The starting design is a nanobody that lies against a largely helical face of a bacterial arsenate reductase, using all three CDR loops and part of its framework.

Target sequence: MSWKSEADTIKELSPKHILFLCVANSARSQMAEGIARKLAPKGTIISSAGSRPSKVNPHSVDVLQEIGIDISSHISKSVDSVDPQGVDIVITLCAEEVCPVFWGSAKLFHWGLPDPTSELDSFRAVRDELLKRLIYLFRK

Starting nanobody: QVQLQESGGGLVQAGGSLRLSCAVSGIEIGDYVLYWYRQAPGKQRELVAIITEDDMTIYADSAKGRFTISRDNTKNTVYLQMDNLKPEDTAVYYCNAFSSRGDYWGQGTQVTVSS

Backbone model:
């Protein structure tokens, strides 16, 4: 299934809580959380987590600030700290890594994106792809 | 056959203004999210501005307050008004239309801002 088909399915579910997962919760899932919070309907809970949390990458903060999205207060946190009872949708962003397992009844979708390199332009590429997908998901 | 054709670029002095147009055929732009990107020599393409089907806008900080994205669905054209231009705005500017139906790009128009 394409990510467009998965987004159409997510729209039909009218989720109240979307969780973005990657391994470190430092780049892809942090950028996705920031963008989704800007776009999602009021009252929709957006969160992110990782299986091996670390620190939010400063490049993630920088490239979102370039488009007016402030994630400077975000923290990297473990998927184990997330209460599964409220989560409706999980979107994993791992392309080449083993994705985290999430326990619960949430529907699982896989938007595998390349882990950005140390170059700022690599972060911009991931941000721009996430922008396109998340605008599609929350607008229309 | 879908075509996006940018125009309105050129050479302009710093502090000046340009209005870019992207004339679109083969699709109706009202059904698409519309983007402007730019690419300077030796740099990757960067986002400039977005306008959604329902006219929500997002601007890069480098453009905010100086550039305005807009569209005219009756002319099937998207615009970028660029004011207070700076030498760092020198780039090829591209329009993009994106939806469930497709992802279409123009060929770009050169903007050169001299000091």
């Amino acid at each position: 299934m394409s990510w467009k088909s998965e987004a159409d399915t997510i729209k039909e579910l009218s989720p109240k809580h979307i969780l973005f997962l990657c391994v470190a919760n430092s780049a892809r899932s942090q950028m996705a959380e920031g963008i989704a919070r800007k776009l999602a309907p009021k009252g929709t809970i957006i969160s992110s987590a990782g299986s091996r949390p670390s620190k939010v990458n400063p490049h993630s903060v920088d490239v979102l600030q370039e488009i007016g999205i402030d994630i400077s207060s975000h923290i990297s946190k473990s998927v184990d700290s997330v209460d599964p009872q409220g989560v409706d949708i999980v979107i994993t962003l791992c392309a080449e890594e083993v994705c985290p397992v999430f326990w619960g009844s949430a529907k699982l979708f896989h938007w595998g994106l390349p882990d950005p390199t140390s170059e700022l332009d690599s972060f911009r590429a991931v941000r721009d792809e996430l922008l396109k997908r998340l605008i599609y998901l929350f607008r229309k | 056959q879908v075509q996006l054709q940018e125009s309105g670029g050129g050479l302009v002095q710093a502090g000046g203004s340009l209005r870019l147009s992207c004339a679109v055929s083969g699709i109706e732009i009202g059904d698409y999210v519309l983007y402007w990107y730019r690419q300077a020599p030796g740099k990757q393409r960067e986002l400039v501005a977005i306008i959604t089907e329902d006219d929500m806008t997002i601007y890069a900080d480098s453009a905010k307050g100086r550039f305005t994205i807009s569209r005219d669905n009756t002319k099937n054209t998207v615009y970028l008004q660029m004011d207070n231009l700076k030498p760092e705005d020198t780039a090829v500017y591209y329009c993009n239309a994106f939806s469930s139906r497709g992802d279409y790009w123009g060929q770009g128009t050169q903007v050169t801002v001299s000091s």

All structures and outcomes here are computed from models of the interface, not measured. Numbering is sequential along each chain and follows no antibody scheme.

The binder's Tyr35, Asn96, Phe98 and Asp103 surround target Lys132, while its Val33 and Ile50 cover target Ile135. CDR3 also reaches target Lys4 and Tyr136, and CDR2 meets target Lys38, Leu39 and Arg139. In the framework, Gln44 rests on target Asp121, and Asp61 forms a backbone hydrogen bond with target Glu66.

The first mutant is V33L/S100D/G102L. Val33 touches target Ile135, Ser100 touches target Tyr136, and Gly102 has no steady partner. This binder is predicted to bind much less tightly than the start. Leu33 keeps its contact, Asp100 shifts to target Lys4, which Leu102 only grazes, and binder Ile58 leaves target Lys38. No single mutation can be blamed.

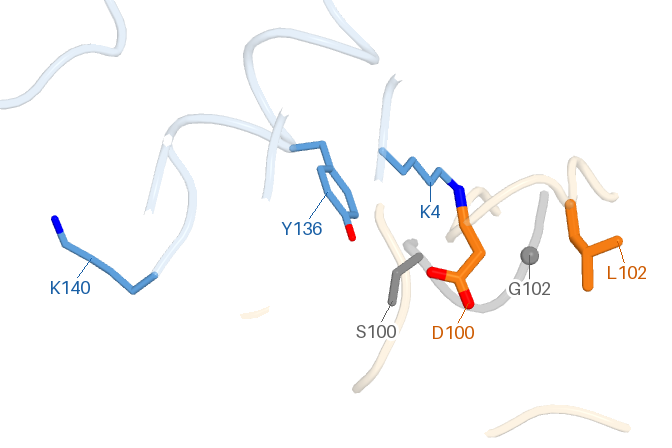
S100D and G102L near target Lys4, Tyr136 and Lys140, with old side chains in gray, new ones in orange and target residues in blue. Only one of the repeated predictions is pictured each time, with dashes for its possible hydrogen bonds; a bond that most other predictions lack is treated as absent in the text.

E53A/S99T/D103S changes Glu53, which brushes target Arg139 and Lys140, Ser99, whose backbone hydrogen-bonds to target Lys4, and Asp103, which forms a salt bridge with target Lys132. The modelled complex is far less stable. No reliable pose emerges, perhaps because that bridge needs the acid at 103.

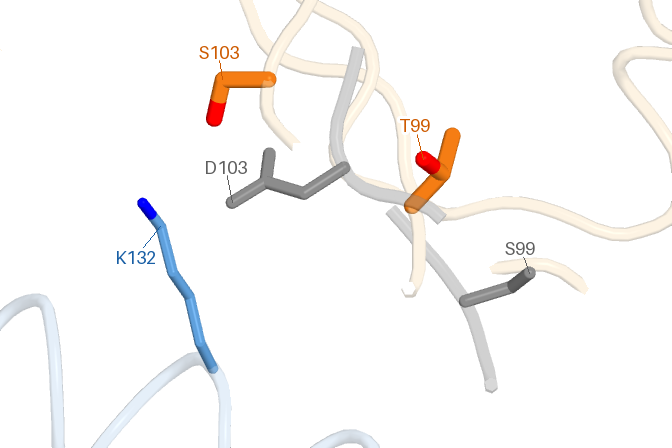
S99T and D103S, shown with target Lys132.

In T33-bearing mutant V33T/L34A/S100E, the old residues are Val33 on target Ile135, Leu34 with no steady contact, and Ser100 on target Tyr136. Think of it as a predicted upgrade to binding. It replaces the start as the parent sequence, the design that further mutants are built on and compared with. Thr33 and Glu100 keep the same partners, while binder Met56 loses target Arg139. An acid may suit this basic neighborhood, but the contacts do not explain the gain.

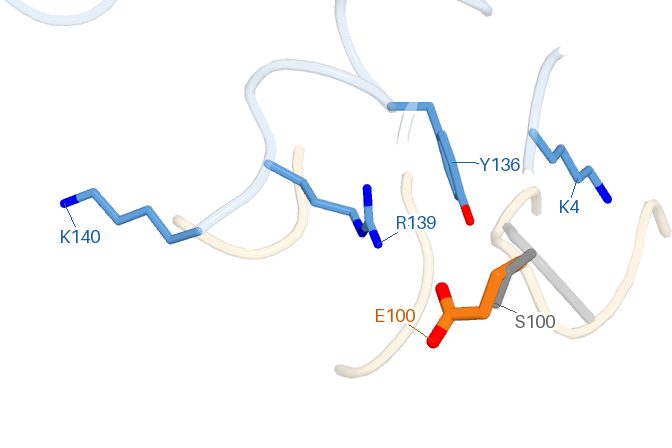
S100E among target Lys4, Tyr136, Arg139 and Lys140.

T52K replaces a threonine that just reaches target Ile135. Binding is expected to be much weaker. Lys52 lies against that isoleucine, and binder Met56 gains target Lys38. A long, positive side chain is probably costly beside a hydrophobic patch on an already basic surface.

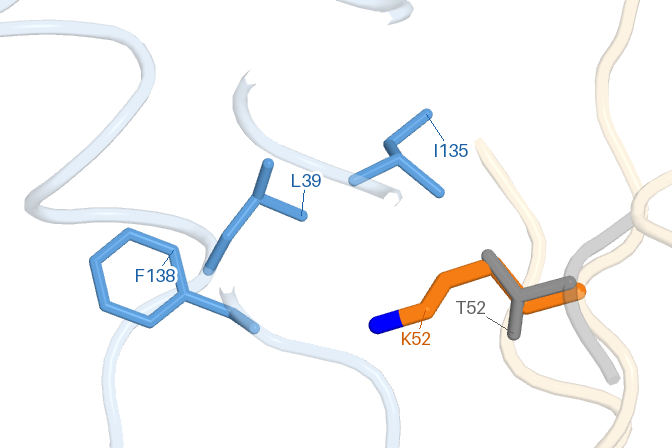
T52K beside target Leu39, Ile135 and Phe138.

F98D exchanges a ring that contacts target Trp3, Lys4, Lys132 and Tyr136 for a small acid. The computed complex is more stable, and this becomes the parent sequence. Asp98 forms a salt bridge with target Lys4 and still touches target Lys132. Elsewhere, binder Tyr35 gains target Ile135, Glu53 hydrogen-bonds to the backbone of target Lys140, and Glu100 pairs with target Arg139. Between two lysines, complementary charge seems worth more than aromatic bulk.

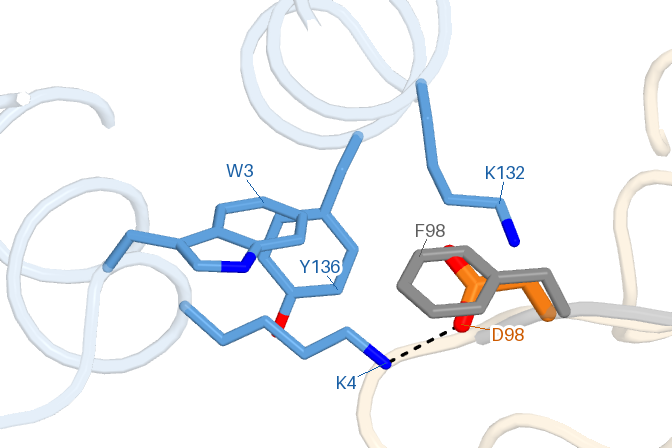
F98D with target Trp3, Lys4, Lys132 and Tyr136.

Y59N alters a tyrosine that skims target Glu66 and Ile67. It counts as neutral for predicted binding and is not carried forward. Asn59 skims the same pair, suggesting that the ring adds little, although binder Tyr35 loses target Ile135.

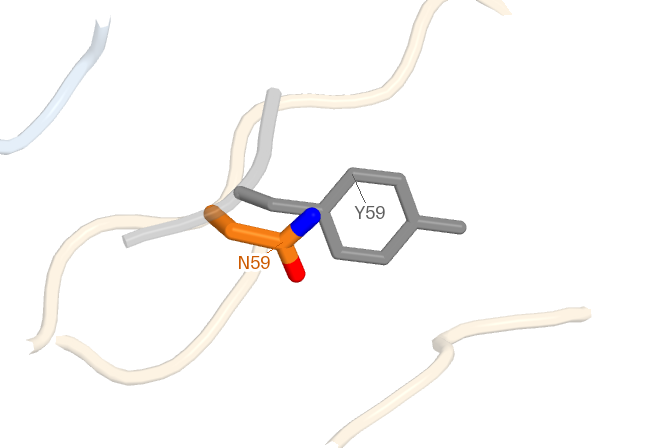
Y59N, with no target residue near enough to draw.

D54Q/S99W changes Asp54, now salt-bridged to target Lys140, and Ser99, with its backbone bond to target Lys4. This binder is predicted to bind less tightly. Trp99 preserves the backbone bond, but Gln54 merely rests against target Lys140. Binder Glu100 also loses its bridge, and Tyr35 its contact with target Ile135. Reduced charge pairing is a plausible cause.

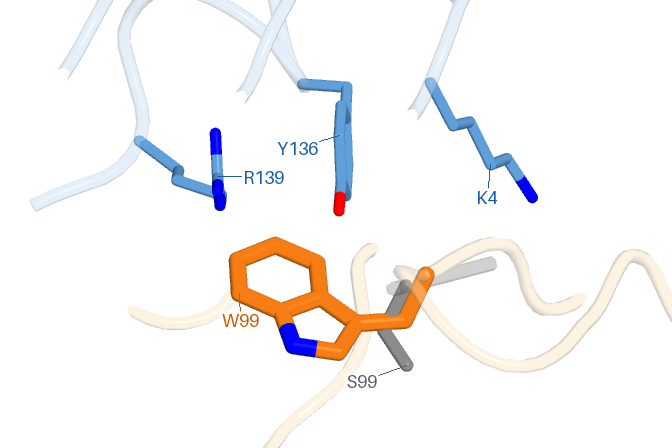
S99W near target Lys4, Tyr136 and Arg139.

I50V/D54R/E100I involves Ile50 on target Ile135, Asp54 paired with target Lys140, and Glu100, which touches target Tyr136 and bridges to target Arg139. The complex is modelled as much less stable. Val50 hardly reaches the target, while Arg54 and Ile100 keep contact but form no salt bridges. Looser packing and a more positive binder could both contribute.

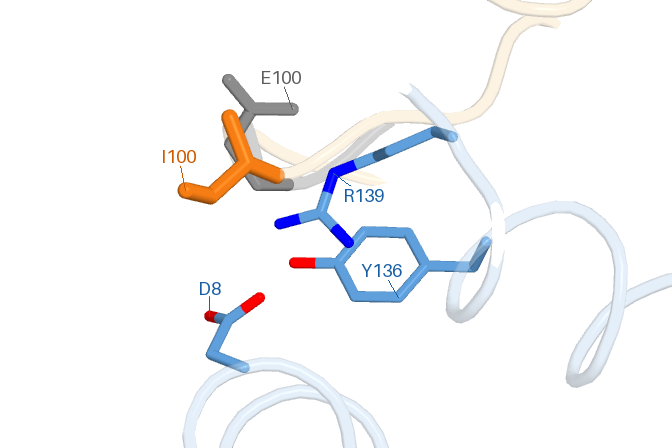
E100I with target Asp8, Tyr136 and Arg139.

T52A/S99A removes the hydroxyls of Thr52, at the edge of target Ile135, and Ser99, backbone-bonded to target Lys4. Read this as a downgrade to predicted binding. Ala99 keeps the bond and Ala52 stays peripheral. Binder Glu53 trades its hydrogen bond for a salt bridge with target Lys140, which binder Asp31 also reaches. Lost packing of Tyr35 on target Ile135 and of Glu100 on target Tyr136 may outweigh those gains.

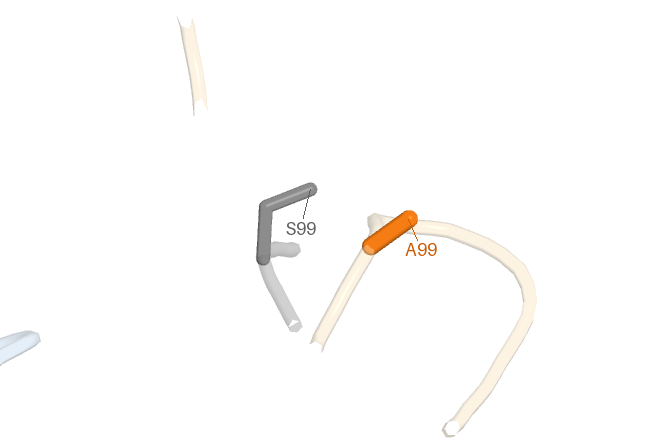
S99A, with the old binder laid onto the new pose and no target residue close enough to draw.

D54L/D103G replaces the acids paired with target Lys140 and Lys132, respectively. The expected binding is far weaker. The binder cannot be placed with confidence, plausibly because neither new residue can form a salt bridge.

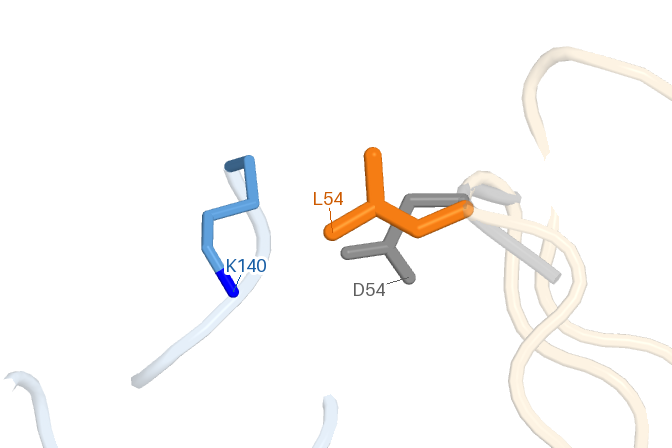
D54L near target Lys140, with the mutant laid onto the earlier design's pose.

I29N/E53D changes Ile29, which has no steady target contact, and Glu53, hydrogen-bonded to the backbone of target Lys140. The predicted complex is more stable, and both mutations join the parent sequence. Asn29 makes no steady contact either, and Asp53 only brushes target Arg139 and Lys140. Binder Asp98 leaves target Lys132, while Glu100 loses its bridge and sits near the like charge of target Asp8. These contacts do not account for the improvement.

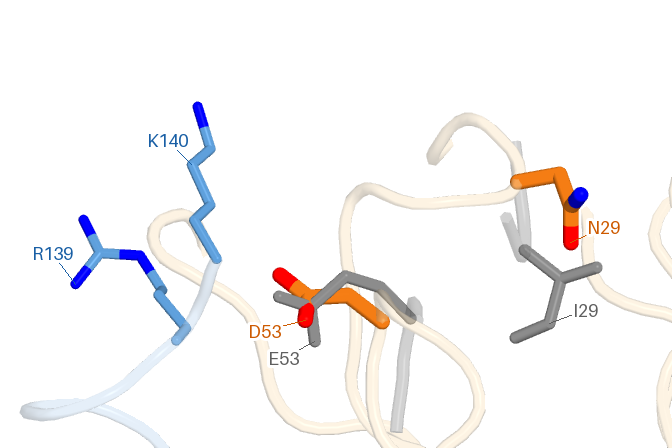
E53D and I29N, shown with target Arg139 and Lys140.

D98S substitutes serine for the acid bridging to target Lys4. Think of it as a large downgrade to computed binding. Ser98 scarcely meets that lysine, and new contacts from binder Thr33, Thr52 and Asp53 to the target's C-terminal end do not compensate. This suggests that Asp98 helps through its charge and that small size is not enough.

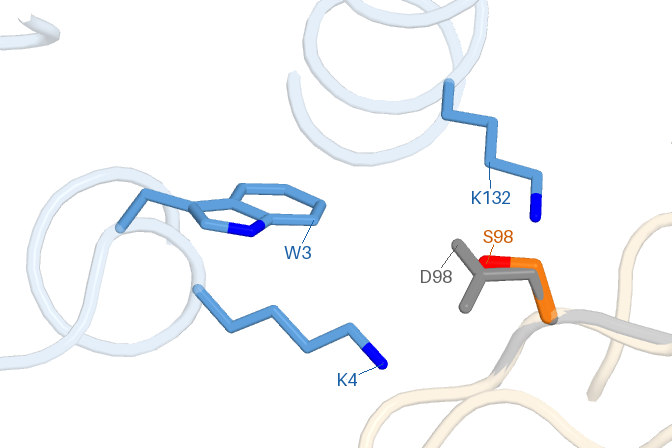
D98S with target Trp3, Lys4 and Lys132.

D54T/D98W alters Asp54, now only grazing target Lys140, and Asp98, paired with target Lys4. This binder is predicted to hold the target much less tightly. Thr54 touches target Lys140, and Trp98 spreads across target Trp3, Lys4, Lys132, Ile135 and Tyr136, hydrogen-bonding to the Lys132 backbone. However, target Lys4 loses both its salt bridge and its bond to binder Ser99, which broad packing apparently cannot replace.

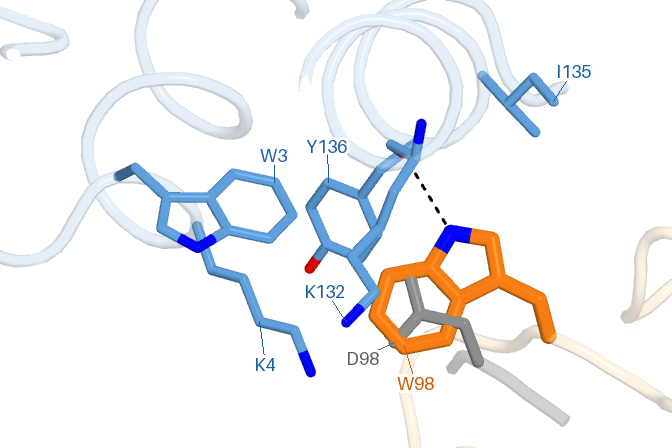
D98W among target Trp3, Lys4, Lys132, Ile135 and Tyr136.

Y35Q replaces the ring lying on target Lys132 and Ile135. The modelled complex is far less stable. Gln35 has no steady contact, and binder Asn96 loses its hydrogen bond to target Lys132. The ring likely supplies hydrophobic packing and also positions the lysine for its polar partners.

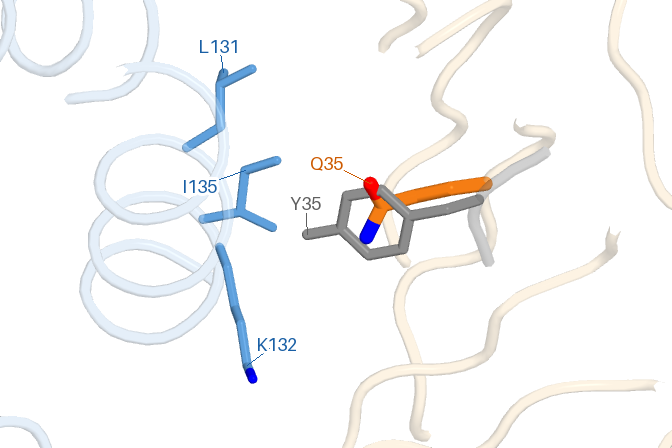
Y35Q beside target Leu131, Lys132 and Ile135.

Y35V/D103Q changes that same ring together with the acid bridging to target Lys132. It amounts to a major downgrade in predicted binding. No dependable pose is found, consistent with the lysine losing both packing and its charge partner.

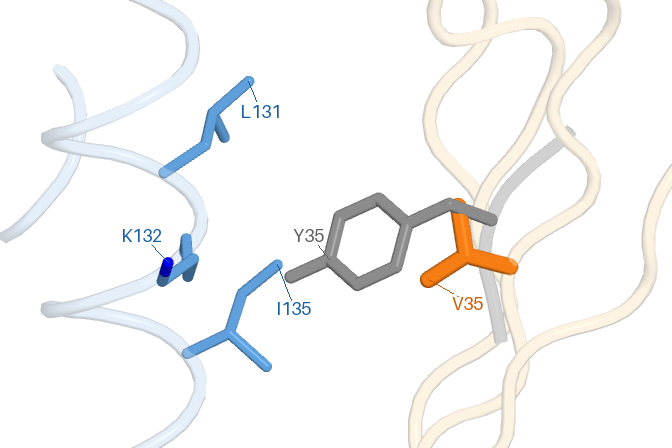
Y35V, shown with target Leu131, Lys132 and Ile135.

N96L swaps the amide that hydrogen-bonds to target Lys132 for a nonpolar side chain of similar size. Binding is expected to weaken. Leu96 finds no steady partner, and although binder Asp98 regains target Lys132, Tyr35 and Glu100 lose their packing. The hydrogen bond probably helps organize this site.

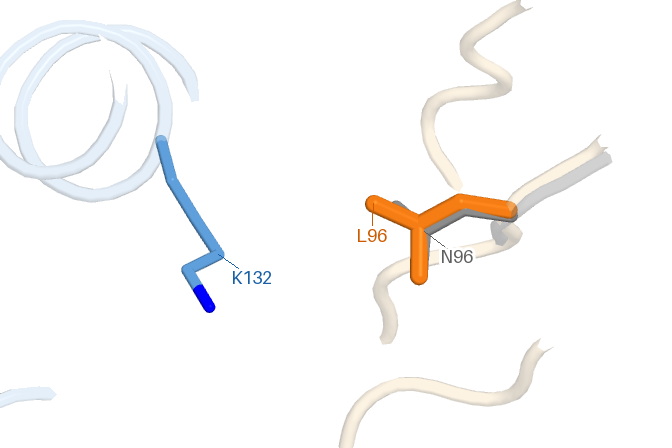
N96L near target Lys132.

D53P replaces an aspartate in light contact with target Arg139 and Lys140. The computed complex is about equally stable, and the parent sequence stays. Pro53 brushes target Arg139, and binder Met56 loses target Leu39. An acid at 53 appears dispensable here.

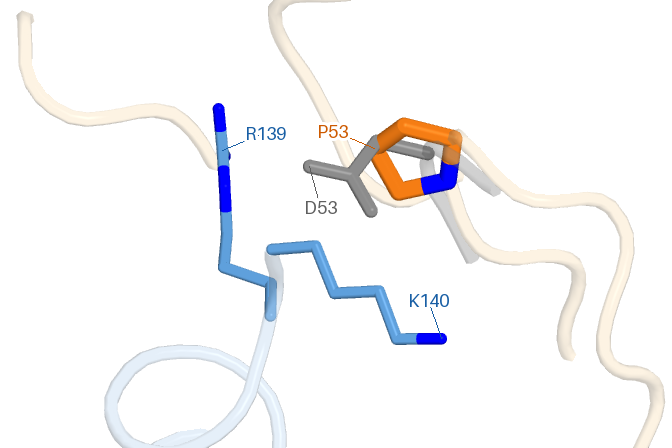
D53P with target Arg139 and Lys140.

The best design overall carries I29N/V33T/L34A/E53D/F98D/S100E. It is predicted to bind far better than the start, with a confidently modelled interface.

Final nanobody: QVQLQESGGGLVQAGGSLRLSCAVSGIENGDYTAYWYRQAPGKQRELVAIITDDDMTIYADSAKGRFTISRDNTKNTVYLQMDNLKPEDTAVYYCNADSERGDYWGQGTQVTVSS

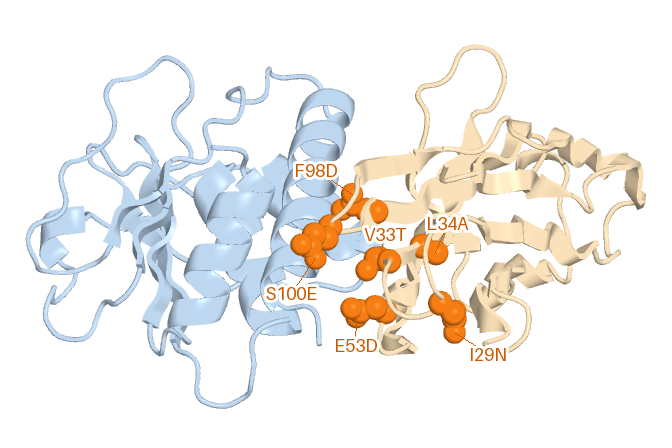
The whole final complex, with the target pale blue, the binder pale orange and side chains that differ from the start as orange spheres.

The predictions favor a binder that gives target Lys4 and Lys132 well-placed partners. For target Lys4, that means aspartate at binder position 98 and a backbone hydrogen bond from 99. For target Lys132, it means an aromatic ring at 35, a hydrogen-bonding amide at 96 and an acid at 103. Single mutations support the choices at 35, 96 and 98. Asp103 is never changed alone, but every mutant without it lacks a reliable pose.

Around this core, the favored design covers target Ile135 with Thr33 and Ile50, sets hydrophobic Met56 and Ile58 against target Leu39 and Lys38, and rests Glu100 on target Tyr136. It also keeps the framework contacts of Gln44 and Asp61. Binder positions 53 and 59 tolerate some variation. The predictions argue against lysine at 52, against removing the polar partners of the two target lysines and, less certainly, against replacing Asp54, which is only changed alongside other residues. On this surface they tend to favor matched charge over extra bulk, even when the bulkier side chain touches more of the target.